# Fitting a minibinder to a bacterial nitroreductase

The starting design is a 64-residue minibinder: two helices joined by an acidic loop, all lying against a bacterial protein of the deazaflavin-dependent nitroreductase family.

Target: MATSTHVKKPGWFTVNVFNRTVAWLTRRGLSVWGSRVLAVRGRKSGQWRTTPVNLLTVDGEQYLVAPRGHVQWTHNMRAAGGGELHLGKHVDVFTATEVADDDKVPLLRAYLKRWKAEVGVFFNGVGPDSPDTDLRRIAPDHPVFRITITN

Starting binder: DDGDGGLLALARPLFAEFKPEYLRYMREYAKRRPDDDDEDDEDEDEYAWARQLMHVFMALLLAA

This is the structural model for those sequences.
């Protein structure tokens, strides 16, 4: 993180009440909005690495999307072929298959429809109402994995 | 929407202050290149925390 830039937070970020609300909701494991903790084995060390993800469901199938693009957890996922999703104390073990670029359009649209306010900045102005051609253009930059719970 | 004025009255002004700062922070974060040799996304706790906070606001505003 040698190149980290710290953006000045608004003063209310430091208010204890605000921080306690976030901590309370996070500790309850309430993910009505789909948040999970992803755990994947590191491809070099074999140690568990964790990152927050939003679990997308489309037509009964479950997917993970990397809004920042080809990041470390996506590389680890390709090597490991699966991982764990944690919600509080609950753990789901899964296997993963990467979705081909040509199959991503409806998945990226559904992802942006639900979480654009959170992650839209990473999609270069492409949103849930953009034409298919725009979604197809950005699809190679955003890995998507279909997951199957095995436990 | 008359029935949810208490929750919305608390959440909406806070979100109005939060949203522009969130977008500024995330736009700066989006410029970073995640192509090092490290197998760990040790991205700043601020990135994860900011996303969780946006998630909380969206849950509150939709629940109201």
């Amino acid at each position: 993180m040698a190149t980290s830039t710290h953006v000045k937070k608004p003063g209310w970020f430091t208010v204890n009440v605000f921080n306690r609300t976030v901590a309370w909701l996070t500790r309850r494991g309430l993910s009505v909005w789909g948040s999970r903790v992803l755990a994947v084995r590191g491809r070099k060390s074999g140690q568990w690495r964790t990152t927050p993800v939003n679990l997308l469901t489309v037509d009964g199938e479950q997917y993970l999307v990397a809004p920042r693009g080809h990041v470390q957890w996506t590389h680890n996922m390709r090597a490991a072929g699966g991982g764990e999703l944690h919600l509080g104390k609950h753990v789901d073990v899964f296997t993963a298959t990467e979705v081909a670029d040509d199959d991503k359009v409806p998945l990226l649209r559904a992802y942006l429809k639900r979480w654009k306010a959170e992650v839209g900045v990473f999609f270069n102005g492409v949103g849930p109402d953009s034409p298919d051609t725009d979604l197809r253009r950005i699809a190679p930059d955003h890995p998507v994995f279909r997951i199957t719970i095995t436990n | 929407d008359d029935g949810d004025g208490g929750l919305l009255a608390l959440a909406r002004p806070l979100f109005a202050e939060f949203k522009p700062e969130y977008l500024r922070y995330m736009r700066e974060y989006a410029k970073r290149r995640p192509d090092d040799d490290d197998e760990d996304d040790e991205d700043e706790d601020e990135y994860a925390w900011a996303r969780q906070l946006m998630h909380v606001f969206m849950a509150l505003l939709l629940a109201a």

The binder's first helix rests on target E118, V121 and F122, while its second reaches target W33, A117 and E118. The loop meets target K44, R49 and Q72. All structures and changes in binding here come from computation, not measurement. Each variant is built from, and compared with, the best design so far, called the baseline.

## 1. M54Y

After M54Y, how well does this binder bind? Less well, the prediction says, so the baseline stands.

Binder M54, in the second helix, lies against target A117 and E118. The variant cannot be placed reliably, but a rigid aromatic ring may fit here less easily than flexible methionine.

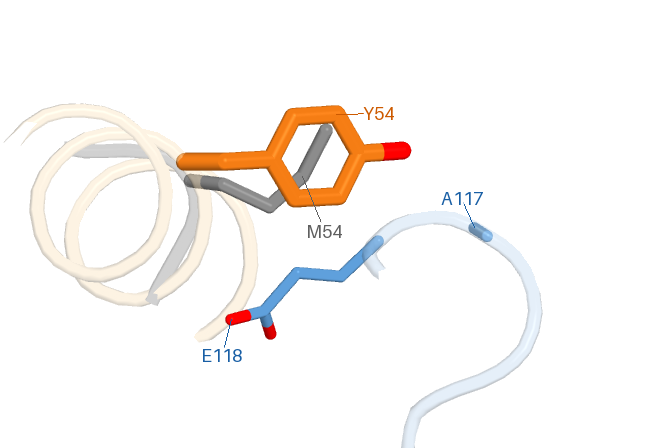
M54Y beside target A117 and E118, with the old side chain gray, the new one orange and target residues blue. These views use one predicted model apiece and draw its polar contacts as dashes; the text goes by what most predictions agree on, which may be fewer bonds.

## 2. Y22G, E28L, D41N

How does Y22G/E28L/D41N compare with the baseline? Its predicted affinity falls short, and it is dropped.

Binder Y22 hydrogen-bonds to target E118's backbone, binder E28 touches target V7, and loop D41 bonds to the backbone of target Q72 and W73. The new arrangement is uncertain; losing the ring or either charge could matter.

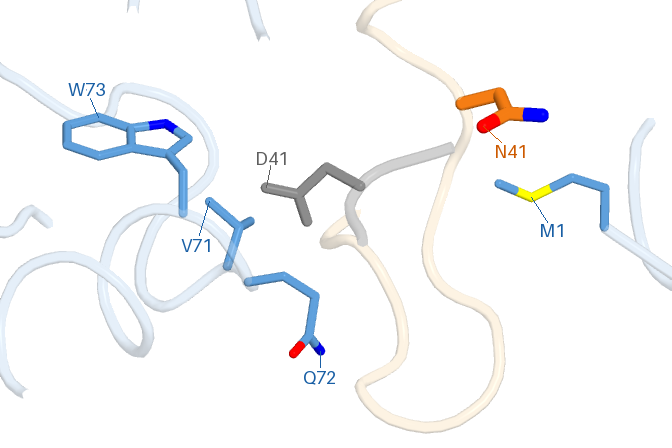
D41N overlaid on the earlier pose, with target M1, V71, Q72 and W73.

## 3. Y22R, A48M, F57I

Where should Y22R/A48M/F57I rank? Below the baseline in predicted binding, so nothing carries forward.

Binder A48 only grazes target P52, and binder F57 has no lasting contact. No dependable pose emerges. Replacing Y22 again suggests that its ring and hydroxyl are useful, though neither variant isolates it.

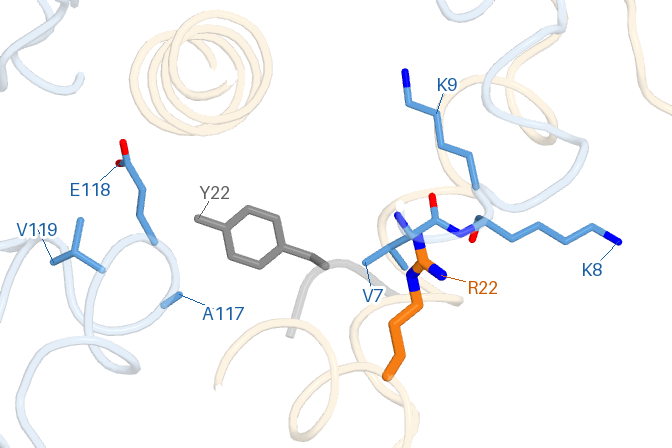
Y22R overlaid on the earlier pose, with target V7–K9 and A117–V119.

## 4. Y29L, P34I, D45E

Does Y29L/P34I/D45E raise, lower or preserve binding? It raises predicted binding and becomes the baseline.

In the binder's loop, I34 settles against target V71 and Q72, where proline only brushed R68 and Q72. Binder L29 gives up tyrosine's hydrogen bond to target R68, and position 45 stays unengaged. The binder shifts, bringing its Y47 and A48 onto target P52. Added nonpolar packing may explain the gain, but no single mutation can be credited.

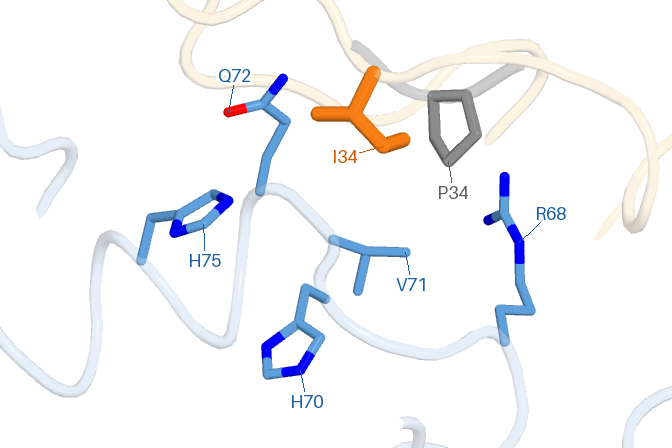
P34I with target R68, H70, V71, Q72 and H75.

## 5. L14Q, E17I, R51L

Does binding get better or worse with L14Q/E17I/R51L? Far worse, by prediction, and the baseline holds.

Binder L14 leans on target F18, binder E17 skims the target's N-terminal stretch, and binder R51 forms a salt bridge with target E118. Every mutation changes polarity, and without a trustworthy pose their effects cannot be separated.

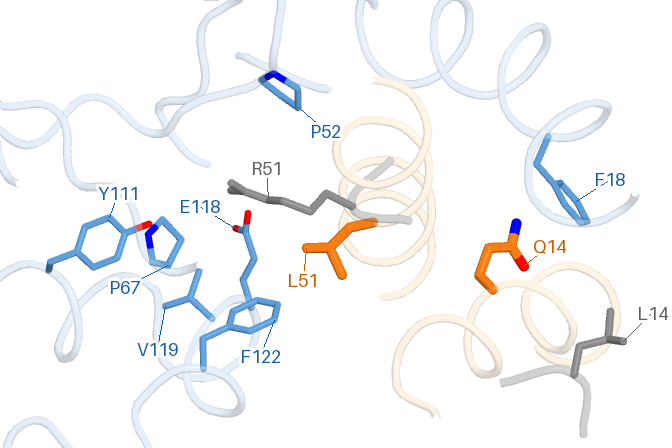
R51L and L14Q, with target residues including F18, P52 and E118.

## 6. F18I, E21R, E39L

How well does the binder bind after F18I/E21R/E39L? It is expected to bind much less well and is discarded.

Binder F18 and E21 make no steady contacts in the baseline. Loop E39, however, pairs with target R49 and hydrogen-bonds to the backbone of target R43, K44 and S45. Leucine's side chain can do neither, making E39L the likeliest cause, although the variant's placement is unresolved.

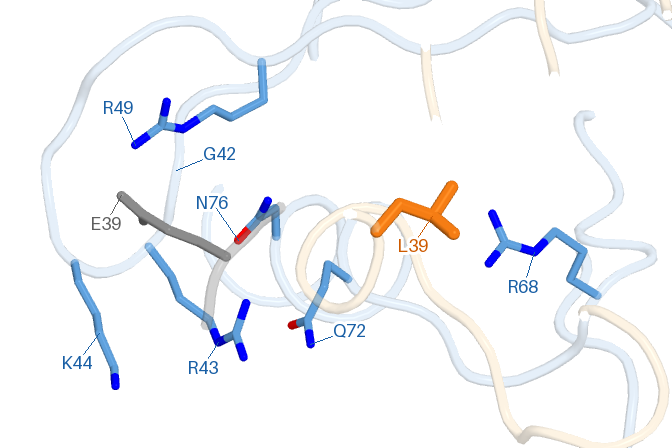
E39L overlaid on the earlier pose, with target residues including G42–K44 and R49.

## 7. M26L

How does M26L compare with the baseline in affinity? It is predicted to fall far short, so methionine stays.

Binder M26, in the first helix, nestles against target V121 and F122. Leucine is also hydrophobic, but shorter and branched. No clear pose results, yet the loss suggests that this patch demands a particular reach and shape.

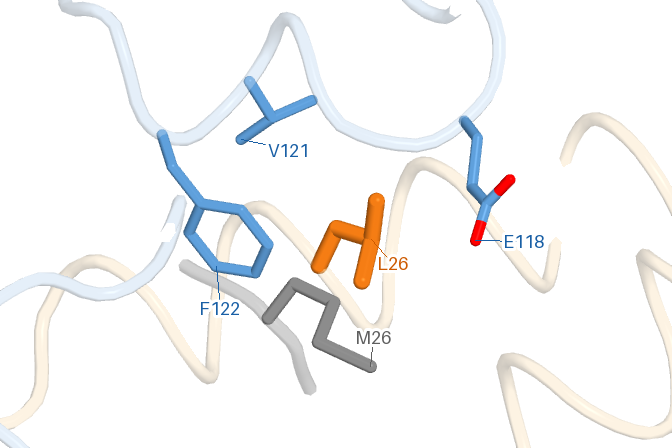
M26L with target E118, V121 and F122.

## 8. D35E, A48G, R51V

How should D35E/A48G/R51V rank? Far below the baseline in computed binding, and it is set aside.

Binder D35 bonds to target Q72 through its backbone, which glutamate could also do. A48G removes the methyl group touching target P52, and R51V removes the charge paired with target E118. Glycine and valine may also weaken the second helix, though there is no reliable structure to check.

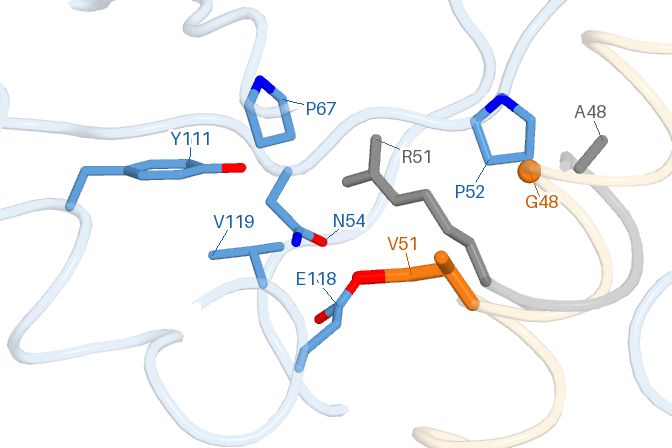
R51V and A48G, with target residues including P52, N54 and E118.

## 9. R24D, M26F, M58V

What does R24D/M26F/M58V do to binding? It sharply lowers predicted binding, leaving the baseline in place.

Binder R24 has no lasting contact, but M26 covers target V121 and F122, and binder M58 meets target W33 and A117. The new contacts are unknown. Exchanging two adaptable methionines for a ring and a short branch plausibly spoils the fit.

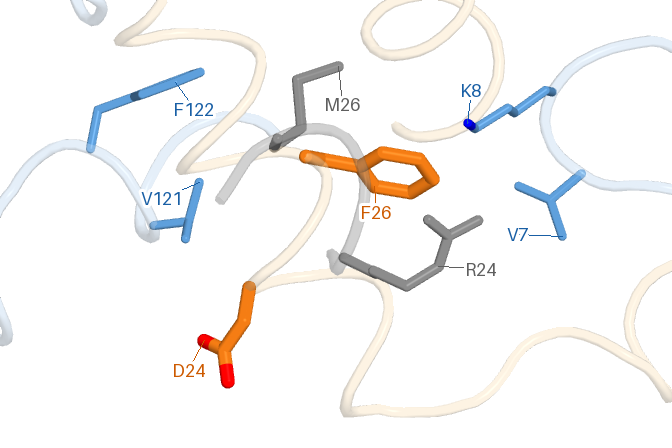
M26F and R24D overlaid on the earlier pose, with target V7, K8, V121 and F122.

## 10. L29Y, E39D, V56S

Is binding better or worse with L29Y/E39D/V56S? Much worse, according to the prediction, so none is kept.

L29Y restores the original tyrosine, and V56S puts a polar group where valine touches target V22. E39D keeps the charge but is one carbon shorter, perhaps too short for target R49 and the nearby backbone. With no settled pose, the cause remains open.

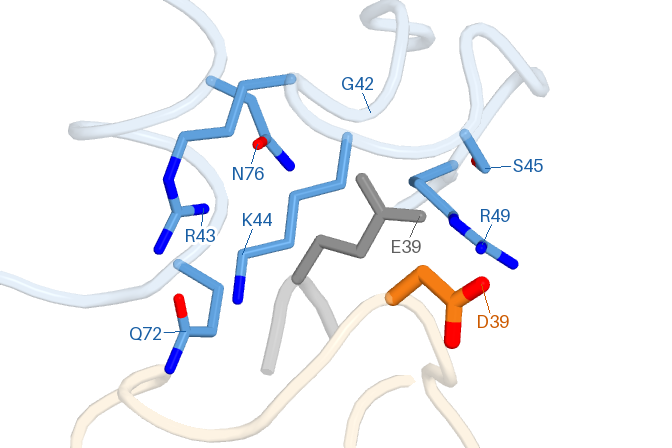
E39D overlaid on the earlier pose, with target residues including G42–S45 and R49.

## 11. E46L, W49R, R51L

After E46L/W49R/R51L, how well does it bind? Far better, by prediction, making this the new baseline.

Binder positions 46 and 49 have no steady contact before or after. L51 trades the salt bridge with target E118 for packing against P52 and E118. The pose shifts, and binder L29, D36 and E44 engage target R68, H75 and V71, respectively. The salt bridge appears dispensable, but R51L also occurs in variant 5, so the accompanying mutations matter.

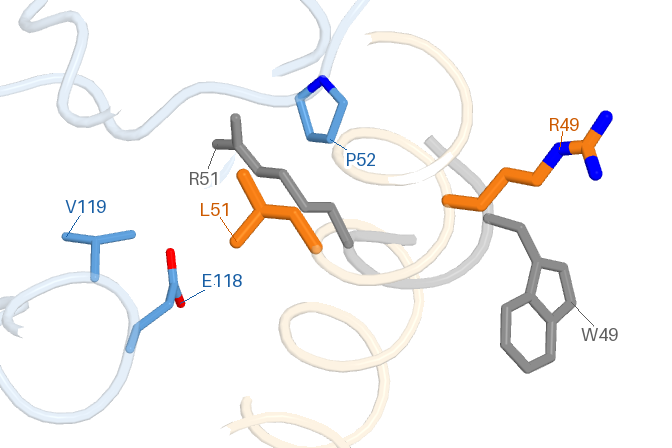
R51L and W49R with target P52, E118 and V119, the old binder overlaid on the new pose.

## 12. E39Q

How does E39Q measure up to the baseline? Its computed affinity is far lower, and glutamate stays.

Binder E39 holds target R49 through a salt bridge and target K44 and S45 through hydrogen bonds. Glutamine merely brushes target Q72, and as the binder shifts, its D35, D36 and D37 lose backbone hydrogen bonds. The two side chains are similar in size, so the negative charge probably anchors the loop.

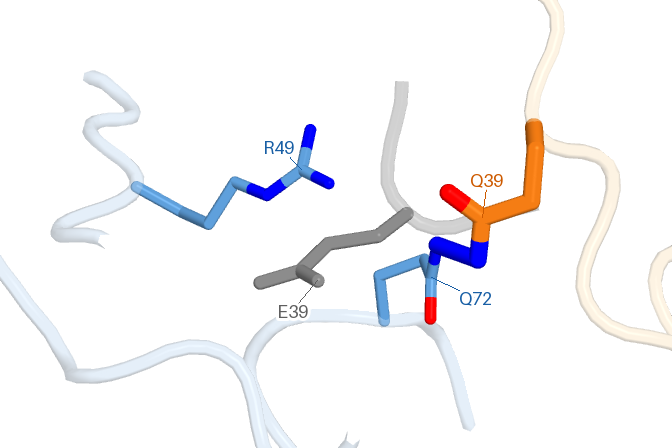
E39Q with target R49 and Q72, the old binder overlaid on the new pose.

## 13. D2S, D4T, A59F

Where does D2S/D4T/A59F rank? Far beneath the baseline in predicted binding, so it is dropped.

Binder positions 2 and 4 remain off the interface. Little A59 fits against target T26, G29 and L30, whereas phenylalanine meets target V32 in a shifted pose. The ring may be too large for alanine's niche.

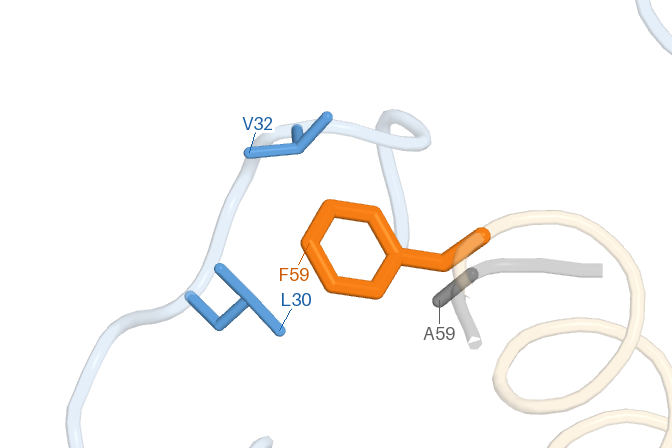
A59F with target L30 and V32, the old binder overlaid on the new pose.

## 14. E21R

Does E21R raise, lower or preserve binding? It raises predicted binding and joins the baseline.

Neither side chain at this first-helix position steadily touches the target, so contacts do not explain the gain. The result does hint that variant 6 suffers from its other mutations.

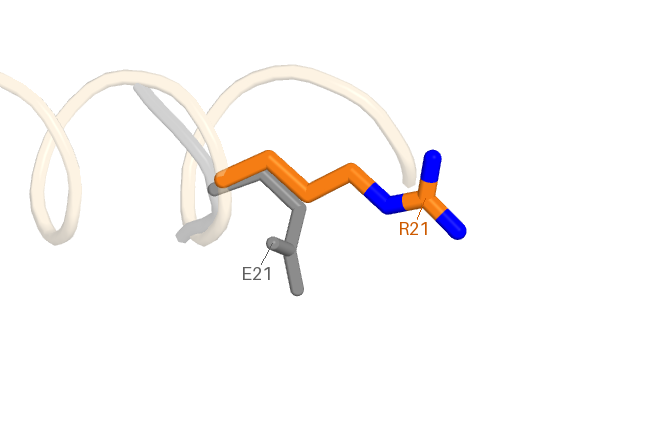
E21R, with no target residue near enough to draw.

## 15. L23E

Does the hold on the target weaken or strengthen with L23E? Most likely neither: predicted binding is about level, and the baseline keeps leucine.

Binder L23, in the first helix, only grazes target A117, and glutamate makes no lasting contact. This peripheral position seems able to accept a charge.

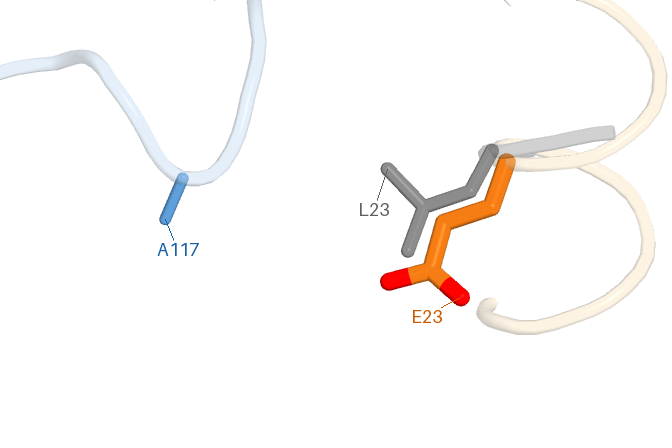
L23E beside target A117.

## 16. P13A, L14Q, L60V

How well does the binder hold on after P13A/L14Q/L60V? Much less well, by prediction, so the baseline is unchanged.

Binder position 13 stays unengaged. Q14 adds a hydrogen bond to target N16's backbone, and binder V60 meets target W24 and L25, where leucine skimmed T26. But the binder moves: its I34 loses packing with target R68 and G69, and its E39 with target R49. Those loop losses may outweigh the additions.

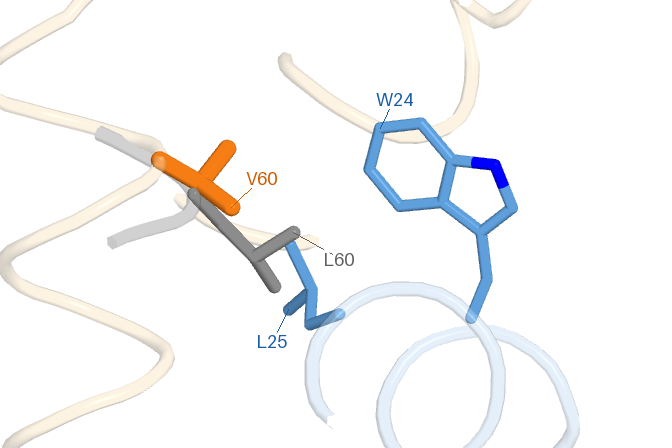
L60V with target W24 and L25, the old binder overlaid on the new pose.

## 17. R27Q, E44I, L62M

How does R27Q/E44I/L62M compare with the baseline? It falls far short in predicted affinity and is not kept.

Binder R27 and L62 rest on target V121 and W33, respectively. Binder E44 hydrogen-bonds to the backbone of target Q72 and W73, at the start of a helix, a natural site for a carboxylate. Isoleucine cannot substitute, which may explain the loss, though three mutations and an uncertain pose leave doubt.

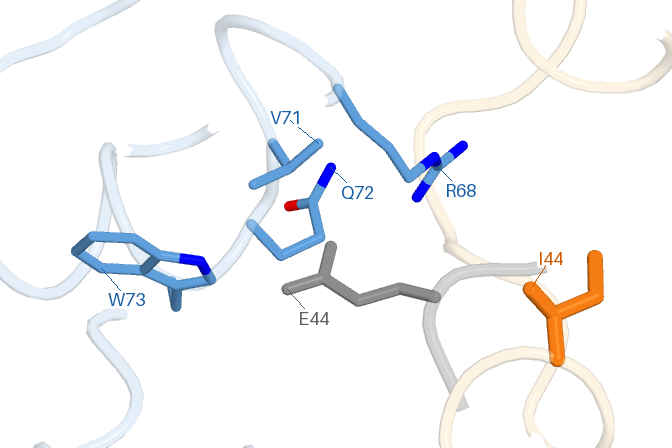
E44I overlaid on the earlier pose, with target R68, V71, Q72 and W73.

## What this target wants

The best design is variant 14, carrying E21R, Y29L, P34I, D45E, E46L, W49R and R51L. It is predicted to bind far better than the start, with a confidently modelled interface.

Final binder: DDGDGGLLALARPLFAEFKPRYLRYMRELAKRRIDDDDEDDEDEELYARALQLMHVFMALLLAA

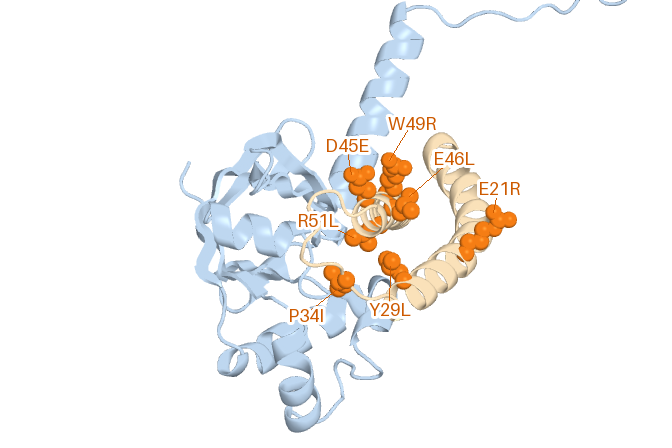
The final complex, target pale blue and binder pale orange, with mutated side chains as orange spheres.

The predictions favor an acidic anchor flanked by closely fitted helices. Binder position 39 wants glutamate, facing target K44, S45 and R49. Binder E44 seems suited to the backbone of target Q72 and W73, with binder I34 packing nearby.

On the helices, the predictions favor methionine at binder 26 against target F122, and at binder 54 against target E118. Less certainly, since they change only in combinations, they favor binder Y22, L51 and M58 for packing, and small alanines at 48 and 59. Binder R21 helps for reasons the contacts do not reveal.

The predictions argue against neutralizing E39, putting branched or aromatic side chains in place of the interface methionines, crowding position 59, or gaining peripheral contacts at the loop's expense.